An arginine on a loop of the target, the protein component of bacterial ribonuclease P, lay against three tyrosines of the starting nanobody. Around it stretched a surface rich in lysine and arginine, with a small nonpolar patch among the charges. Nothing here was measured: every structure, contact and outcome was predicted.

Target sequence: MLKKQHRITSEKDFKRIYQKGKFFNIDGINIRFMPNRLSYSRVAIVVLKKGTKKAVKRNKVKRQVREIIRLMFLKIKPRFDIVITVKIDLSSKKYQEIEKSLLEGLKRIRLIDDEKNRNNIN

Starting nanobody: QVQLVESGGGLVQAGGSLRLSCAASGFSLSTEFVYWYRQAPGKEREWVAAIWWDGSLTEYADSVKGRFTISRDNAKNTVYLQMNSLKPEDTAVYYCYVYVGSEYWGQGTQVTVSA

Computed backbone of the complex, before any changes:
């Protein structure tokens, strides 16, 4: 479970992120992000009702995504606000499939370091 | 090795201007978010400005908005902070910051604004 300080809860903060943040779509997941003023990153997880009609399924996917993010949190660059929105029904996906999508997405937007994207200066 | 070197600080009268530079080595700034922070004597280090790796978005602390401009020159691997209409309360050591696998801070450059 992410610490309370690592969660985005303010409507003002959500509005700022949606208006100004950059985003990336991967496997039915939208990752929206922007710098914040804190010394640490914050994450919000949203599972859209339009994509996942049943509350039980939405809660399952939300718990999976929350646990995935919690376990990789120390690898995520600090000082970012990040909103992860699940747009389609991922409730039948294996945990490892969702984890792979999130990791790849976070590497593509440079919030997790990917050594093959790093310039090597000798 | 990753290194950041700030320069351009100095003593200036209130209302004056300074341009700070943050030169990077050991990595390319063209792929990184860059932040400016400052620390006044006896105070905690505070965020001043940030710039996206492509320059598409800049953010500023309320206390400097409209007076300071962050910019980047990727060909020189350098980020700048143009400081206009300086006030005595802007007096601080200014640091640039990146996260490239871990946190990196420059050594800082002193800005002193006299009344």
């Amino acid at each position: 479970m992410l610490k309370k300080q690592h969660r985005i809860t303010s409507e003002k903060d959500f509005k700022r992120i949606y208006q100004k943040g950059k985003f990336f779509n991967i496997d039915g997941i939208n990752i929206r992000f922007m710098p914040n003023r804190l010394s640490y990153s914050r994450v919000a997880i949203v599972v859209l009702k339009k994509g996942t009609k049943k509350a039980v399924k939405r809660n399952k996917v939300k718990r999976q995504v929350r646990e995935i993010i919690r376990l990789m949190f120390l690898k995520i660059k600090p000082r970012f606000d990040i909103v992860i929105t699940v747009k389609i029904d991922l409730s039948s996906k294996k945990y490892q499939e969702i984890e792979k999508s999130l990791l790849e997405g976070l590497k593509r937007i440079r919030l997790i370091d990917d050594e093959k994207n790093r310039n090597n200066i000798n | 090795q990753v290194q950041l070197v700030e320069s351009g600080g100095g003593l200036v009268q209130a209302g004056g201007s300074l341009r700070l530079s943050c030169a990077a080595s050991g990595f390319s700034l063209s792929t990184e978010f860059v932040y400016w922070y400052r620390q006044a004597p006896g105070k905690e280090r505070e965020w001043v400005a940030a710039i996206w790796w492509d320059g598409s978005l800049t953010e500023y602390a309320d206390s400097v908005k409209g007076r300071f401009t962050i910019s980047r020159d990727n060909a020189k691997n350098t980020v700048y902070l143009q400081m206009n209409s300086l006030k005595p309360e802007d007096t601080a050591v200014y640091y640039c910051y990146v996260y490239v696998g871990s946190e990196y801070w420059g050594q800082g450059t002193q800005v002193t604004v006299s009344a």

Numbering runs sequentially along each chain and follows no antibody scheme. The arginine was the target's Arg79, met by the binder's Tyr35, Tyr37 and Tyr97. The target's nonpolar patch comprised Phe33, Met34, Pro35 and Phe80. The binder also had a phenylalanine at position 33, so the two need keeping apart.

The first mutant combined T31D in CDR1 with E103Y in CDR3. Thr31 had rested on the target's Arg110, and Glu103 had grazed its Arg79. Carrying both changes, the binder was predicted to attach far less firmly. No reliable pose emerged, so the contacts could not explain the loss.

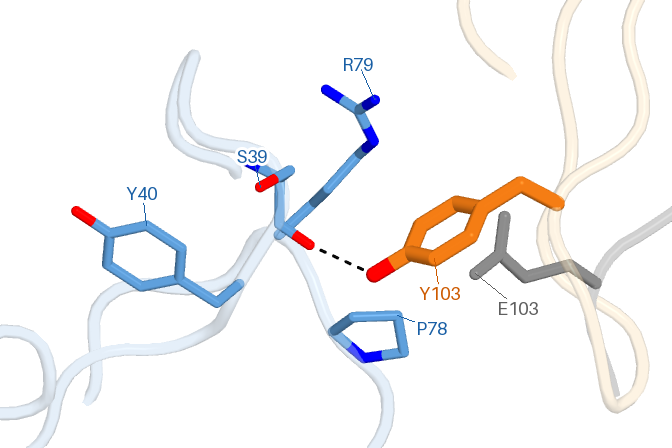
E103Y near the target's Pro78 and Arg79, with the old side chain gray, the new one orange and target residues blue. The close-ups each come from a single predicted structure, whose polar contacts are dashed; only those that persist from model to model count as bonds in the text.

Y97R and G101R both fell in CDR3. Tyr97 had packed against the target's Arg79 and hydrogen-bonded to it, while Gly101 had just reached its Arg118. Relative to the starting design, the pair greatly weakened the computed association. The complex could not be placed with confidence, but repulsion was a plausible cause, since each new arginine was introduced near a target arginine.

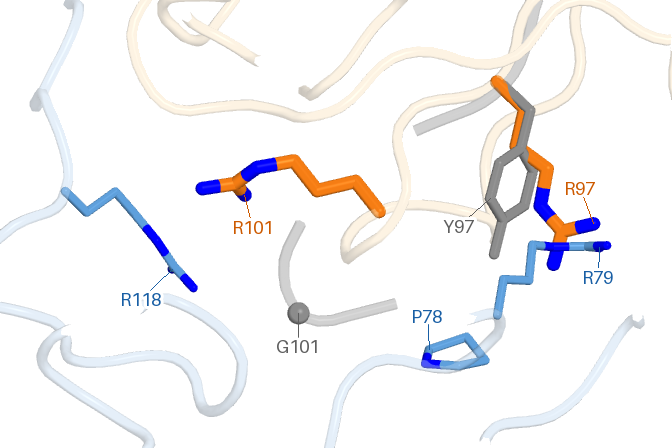
Y97R and G101R laid onto the earlier design's pose, with the target's Pro78, Arg79 and Arg118.

T31N put an amide in place of the threonine lying against the target's Arg110. With this change, the modelled association seemed to hold. Asn31 formed a hydrogen bond to Arg110, perhaps gaining little because exposed polar groups already bond well to water. The change was not kept.

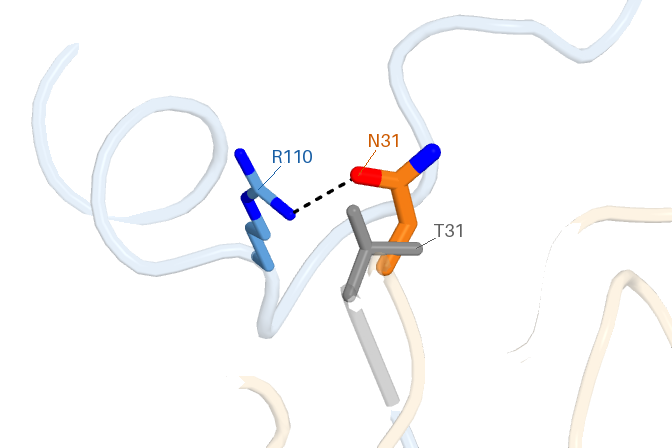
T31N beside the target's Arg110.

S28T came paired with W53Y. Ser28 in CDR1 had no lasting contact, and Trp53 in CDR2 had leaned on the target's Phe33. In this mutant, the predicted interaction was preserved. Tyr53 lay against the target's Arg110 and Thr28 brushed its Asn119. Gains and losses elsewhere may have cancelled, and the starting design stayed.

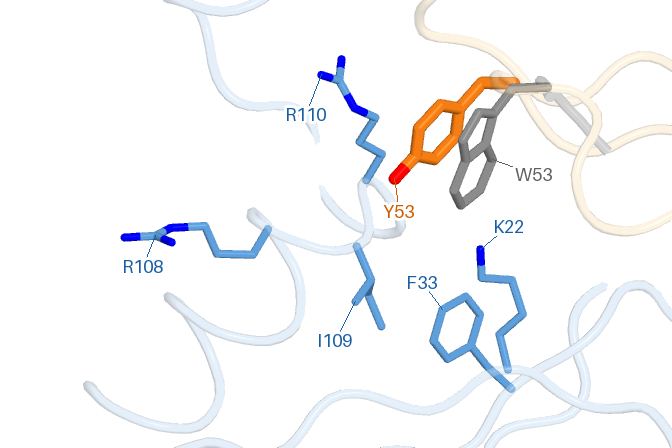
W53Y among the target's Lys22, Phe33, Ile109 and Arg110.

S56W and Y97D replaced two hydrogen-bonding residues, Ser56 at the target's Lys22 and Tyr97 at its Arg79. Next to the starting design, this mutant was expected to bind worse. Its pose was uncertain, and either lost hydroxyl, or the bulk of tryptophan, could have been responsible.

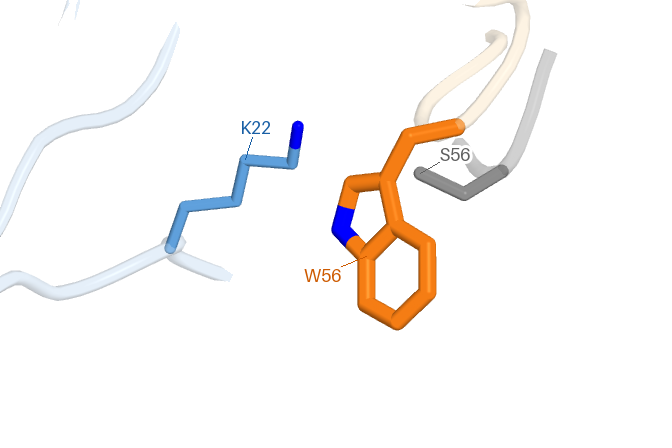
S56W beside the target's Lys22.

The next mutant carried D54S and Y99F. Asp54 had formed a salt bridge with the target's Lys22, while Tyr99 had lain on its Lys77 and Pro78, bonding to Lys77 through the binder's backbone. Once both changes were in the sequence, predicted affinity was lower. There was no dependable pose to inspect, although losing an acid beside a lysine offered one possible reason.

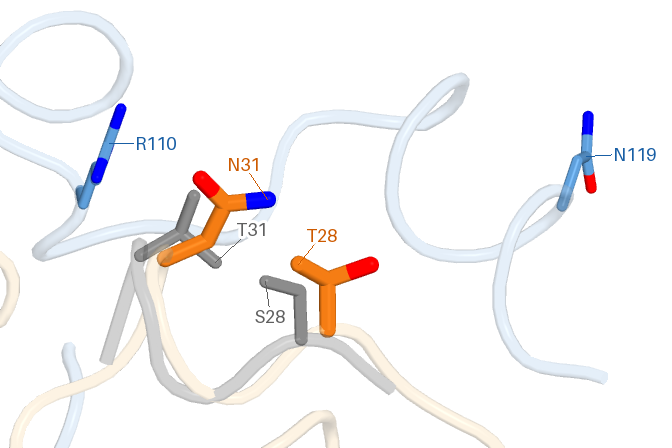
T31N and S28T with the target's Arg110 and Asn119.

That comparison is best read alongside the mutant tested just before it, which joined S28T to T31N. Ser28 had made no steady contact, and Thr31 had touched the target's Arg110. Predicted affinity was essentially unchanged. Thr28 found no partner and Asn31 only grazed Arg110, suggesting that its earlier hydrogen bond was marginal. Neither mutant was kept.

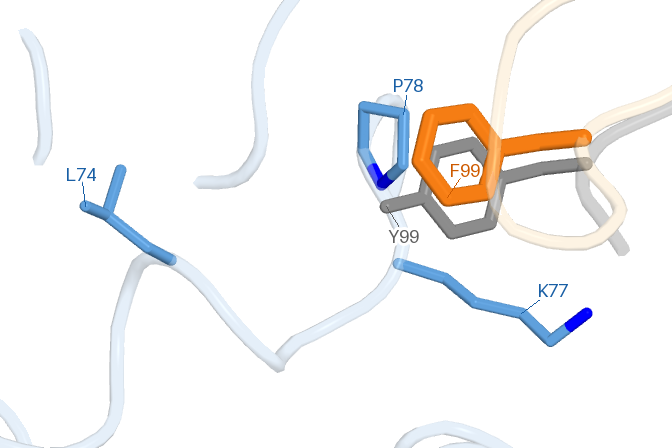
Y99F with the target's Leu74, Lys77 and Pro78.

F27P and D54N altered Phe27, which had no regular partner on the target, and Asp54, which had paired with its Lys22. Carrying these changes, the binder was expected to attach less firmly. The pose was again unresolved. Asparagine resembles aspartate but lacks its charge, and proline could have reshaped CDR1, so either may have contributed.

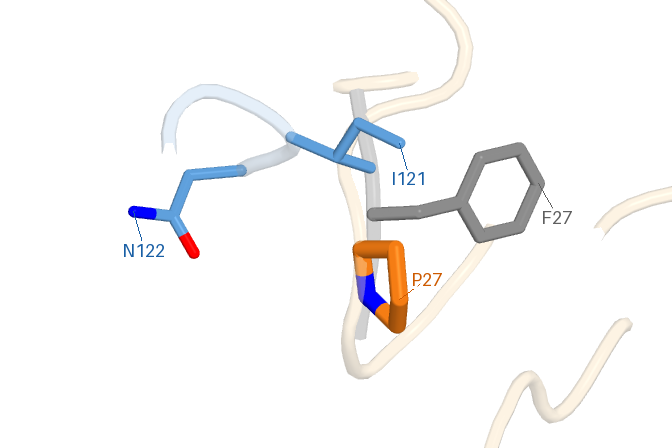
F27P with the target's Ile121 and Asn122.

W52I shrank a CDR2 tryptophan that had spread across the target's Lys22, Phe33, Met34 and Pro35. Relative to the starting design, it greatly strengthened the predicted association, and this mutant became the best design so far. Ile52 still touched Lys22 and Pro35, while the binder's Phe33 left Pro35 and reached the target's Phe33 and Lys77. The compact side chain probably let its neighbours settle better. A large residue touching many partners is not necessarily the best fit.

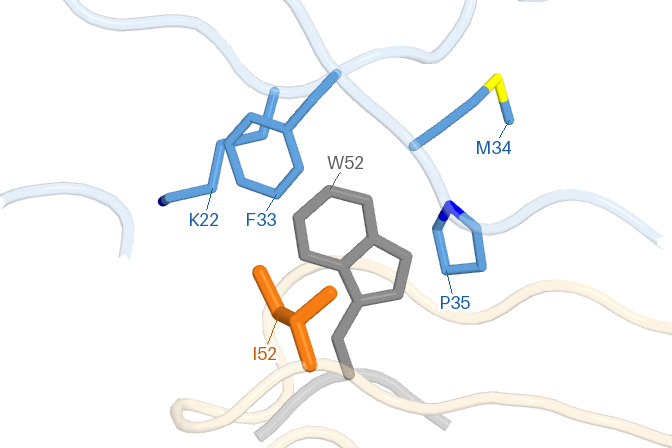
W52I against the target's Lys22, Phe33, Met34 and Pro35.

On that background came W53D and E103Q. Trp53 now rested on the target's Arg110, and Glu103 lay at the edge of its Arg79. With these changes, the modelled association seemed to deteriorate. Asp53 formed salt bridges with the target's Lys22 and Arg110, while Gln103 made no lasting contact. The new ion pairs may not have repaid the loss of aromatic packing and the cost of shedding water, though the second change clouded that reading.

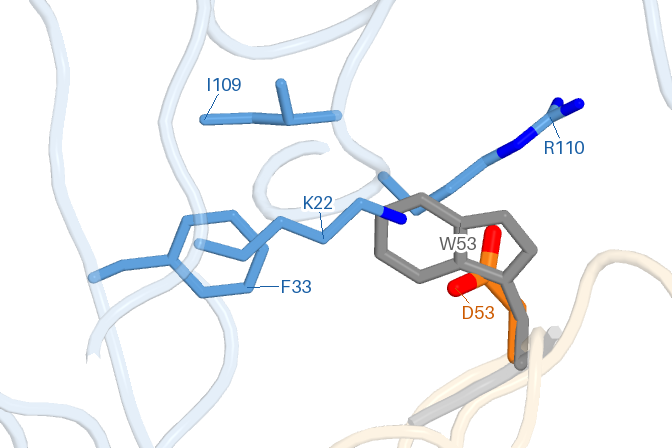
W53D with the target's Lys22, Phe33, Ile109 and Arg110.

T31R and W53Y replaced two residues that both lay against the target's Arg110. In this mutant, the predicted interaction was strengthened, and both changes were carried forward. Tyr53 fitted against the target's Lys22, Ile109 and Arg110, and Arg31 packed beside Arg110 despite their like charges. The tyrosine's wider reach may have helped, but W53Y had earlier been part of a neutral pair, so the gain could have depended on Arg31 or on the Ile52 background.

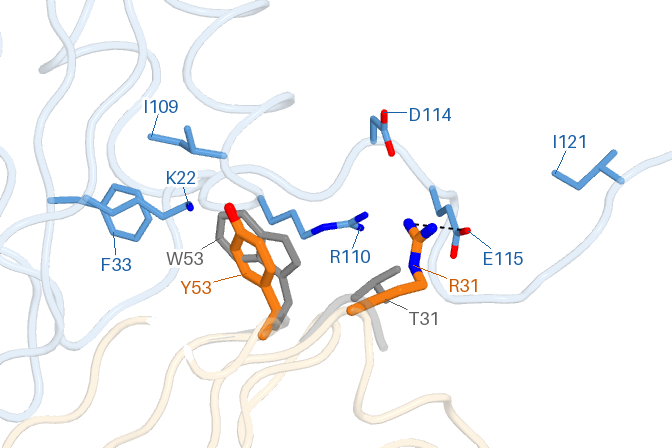
W53Y and T31R near the target's Lys22, Ile109, Arg110 and Asp114.

F33Q was tested with Y97D. The binder's Phe33 had nestled among the target's Phe33, Lys77, Phe80, Arg110 and Leu111, and Tyr97 had held its Arg79. Next to the best design so far, the mutant was computed to bind worse. Gln33 touched Phe80 and bonded to the backbone of Arg110, and Asp97 formed a salt bridge with Arg79. Polar contacts apparently made a poor exchange for the packing of two rings.

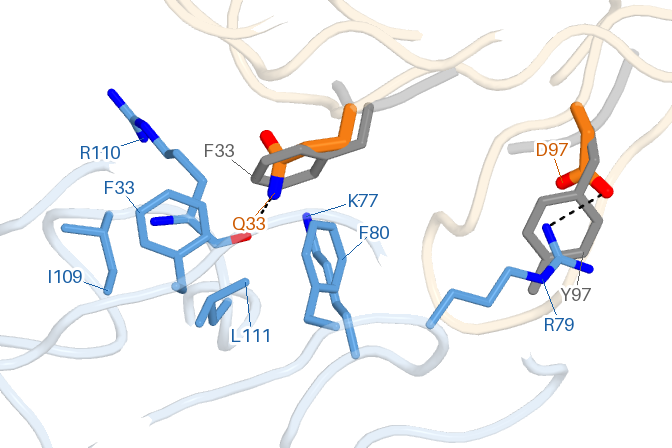
F33Q and Y97D with the target's Phe33, Arg79, Phe80 and Arg110.

F33Y added only a hydroxyl to the binder's ring in that same cluster, beside the target's Phe33 and Phe80. Once it was in the sequence, predicted affinity was lower. Tyr33 hydrogen-bonded to the backbone of the target's Ile109 but left its Lys77, and the binder's Glu59 lost a salt bridge to the target's Lys20. Accommodating the hydroxyl may have shifted the binder at a cost greater than the new bond was worth.

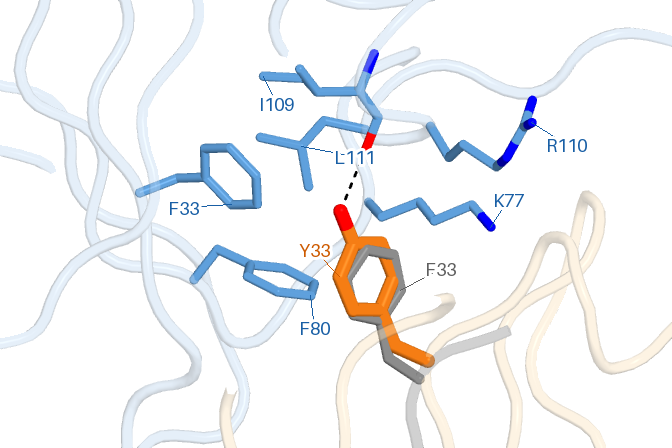
F33Y among the target's Phe33, Lys77, Phe80 and Ile109.

F33I and L57F exchanged that ring for a branched side chain and enlarged Leu57, which had covered the target's Met34 and Pro35. Carrying both, the binder was predicted to attach far less firmly. No trustworthy pose was found. Both positions stayed nonpolar, so shape probably mattered at one or both.

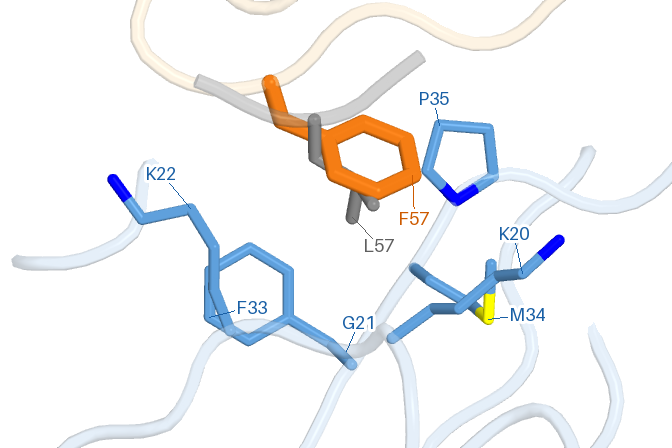
L57F near the target's Lys22, Met34 and Pro35.

Y53R placed a positive charge where the tyrosine had met the target's Lys22, Ile109 and Arg110. Relative to the best design so far, it sharply weakened the computed association. The model gave no settled arrangement, but an arginine between two basic target residues would be expected to suffer repulsion.

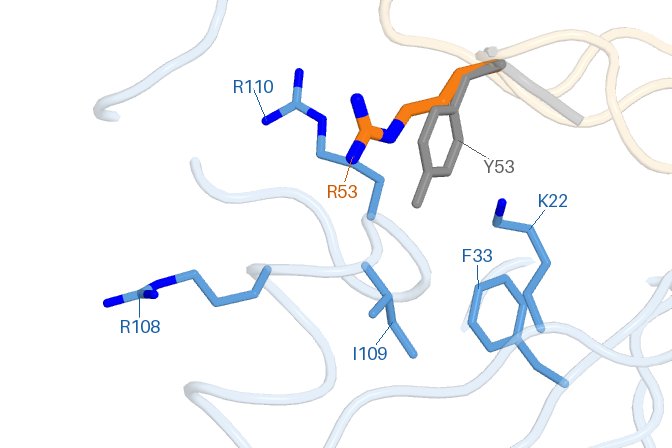
Y53R with the target's Lys22, Arg108, Ile109 and Arg110.

Y35V and G101Y shrank one side chain and added another. Tyr35 had touched the target's Pro35 and Arg79, bonding to the latter's backbone, while Gly101 had no steady partner. With these changes, the modelled association seemed to improve, and both were kept. Val35 scarcely reached Arg79, but Tyr101 lay on the target's Asp113 and Arg118 and used its own backbone to bond to Asp113. The binder's Phe33 also moved toward Arg79, and Ile52 reached the target's Phe80. The new CDR3 contacts plausibly helped, although neither change was tested alone.

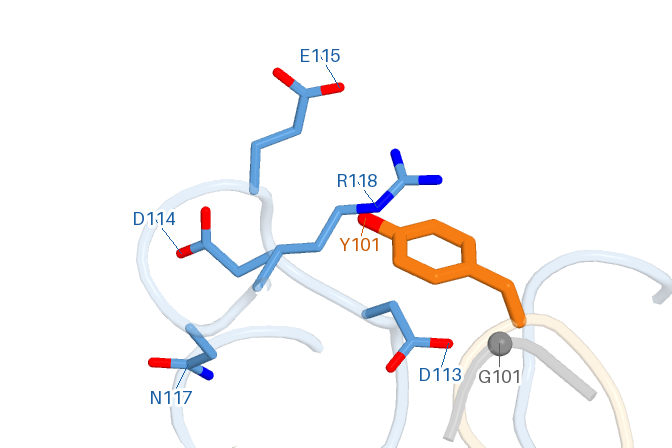
G101Y beside the target's Asp113, Asn117 and Arg118.

Y53W and D54S altered two partners of the target's Lys22. Tyr53 had hydrogen-bonded to it while resting on the target's Ile109 and Arg110, and Asp54 had supplied a salt bridge. In this mutant, the predicted interaction was greatly weakened. Trp53 lay against the target's Phe33, Lys77, Phe80 and Arg110, Ser54 made no lasting contact, and the binder's Tyr99 and Tyr101 lost their backbone hydrogen bonds. Releasing Lys22 may have unsettled the interface as far away as CDR3.

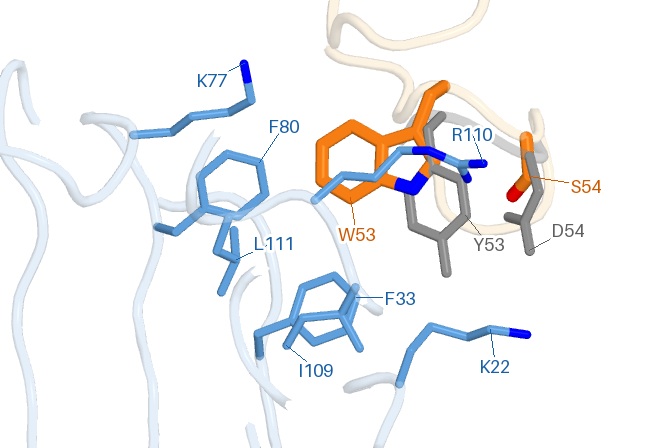
Y53W and D54S with the target's Lys22, Phe33, Phe80 and Arg110.

Y97R, now on its own, removed the ring and hydroxyl that had engaged the target's Arg79. Next to the best design so far, this mutant was predicted to bind far worse. It yielded no reliable pose, but this time the loss belonged to position 97 alone, probably because a like charge replaced a complementary partner.

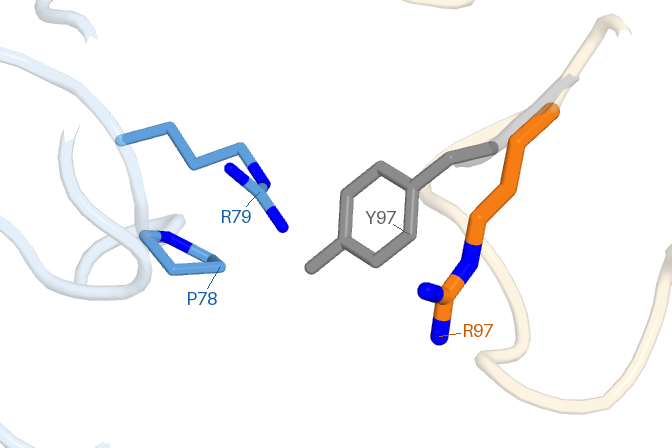
Y97R beside the target's Pro78 and Arg79.

Y53R was also tried in the design carrying Val35 and Tyr101, where Tyr53 bonded to the target's Lys22 and lay on its Ile109 and Arg110. Once the change was in the sequence, expected affinity was far lower. Arg53 made no steady contact with the target, consistent with repulsion from this basic spot. New salt bridges from the binder's Glu32 and Glu103 to the target's Arg110 and Arg79, respectively, evidently did not compensate.

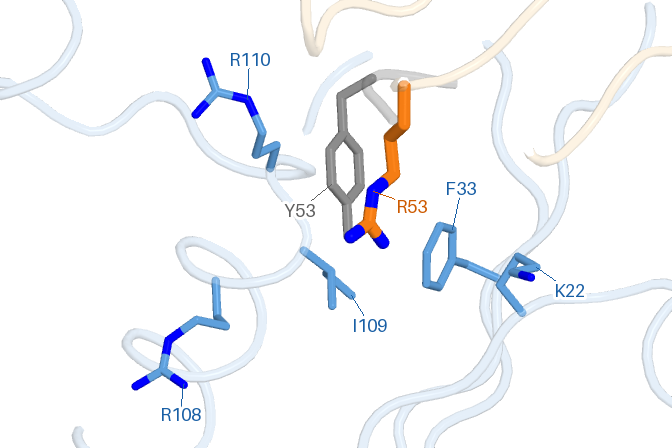
Y53R near the target's Lys22, Phe33, Ile109 and Arg110.

The best design overall carried T31R, Y35V, W52I, W53Y and G101Y. It was predicted to bind far better than the starting nanobody, with a confidently modelled interface.

Final sequence: QVQLVESGGGLVQAGGSLRLSCAASGFSLSREFVVWYRQAPGKEREWVAAIIYDGSLTEYADSVKGRFTISRDNAKNTVYLQMNSLKPEDTAVYYCYVYVYSEYWGQGTQVTVSA

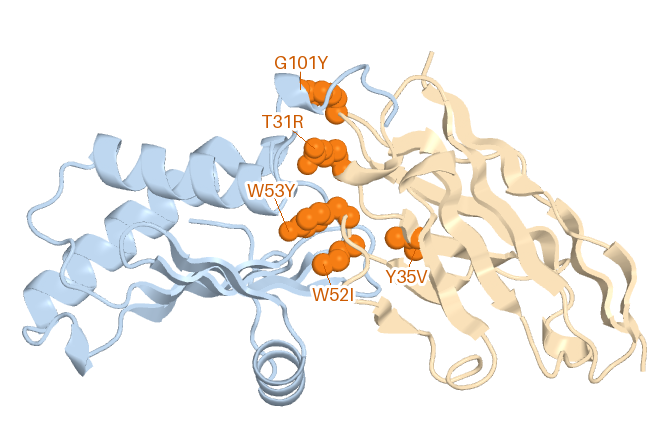
The whole final complex, with the target pale blue, the binder pale orange and side chains that differ from the start as orange spheres.

For this target, the predictions favored well-fitted nonpolar side chains over the patch around its Pro35 and Phe80. Isoleucine at binder position 52 gave the only gain traced to a single change, and phenylalanine at 33 outperformed even tyrosine, with Leu57 completing the cover. Against the target's basic residues they favored tyrosines, which can both pack and hydrogen-bond: at binder position 53 for Lys22 and Arg110, and at 97 for Arg79. The binder's Asp54 seemed worth keeping opposite Lys22, although it was only ever replaced alongside another change. Its Arg31, Val35 and Tyr101 were likewise favored only as members of pairs.

The predictions argued most clearly against arginine at binder positions 53 and 97, though position 31 showed that positive charge was not excluded everywhere. They also disfavored the mutants that traded interface rings for aspartate or glutamine. Even on so basic a surface, a new salt bridge or hydrogen bond did not appear to make up for lost packing.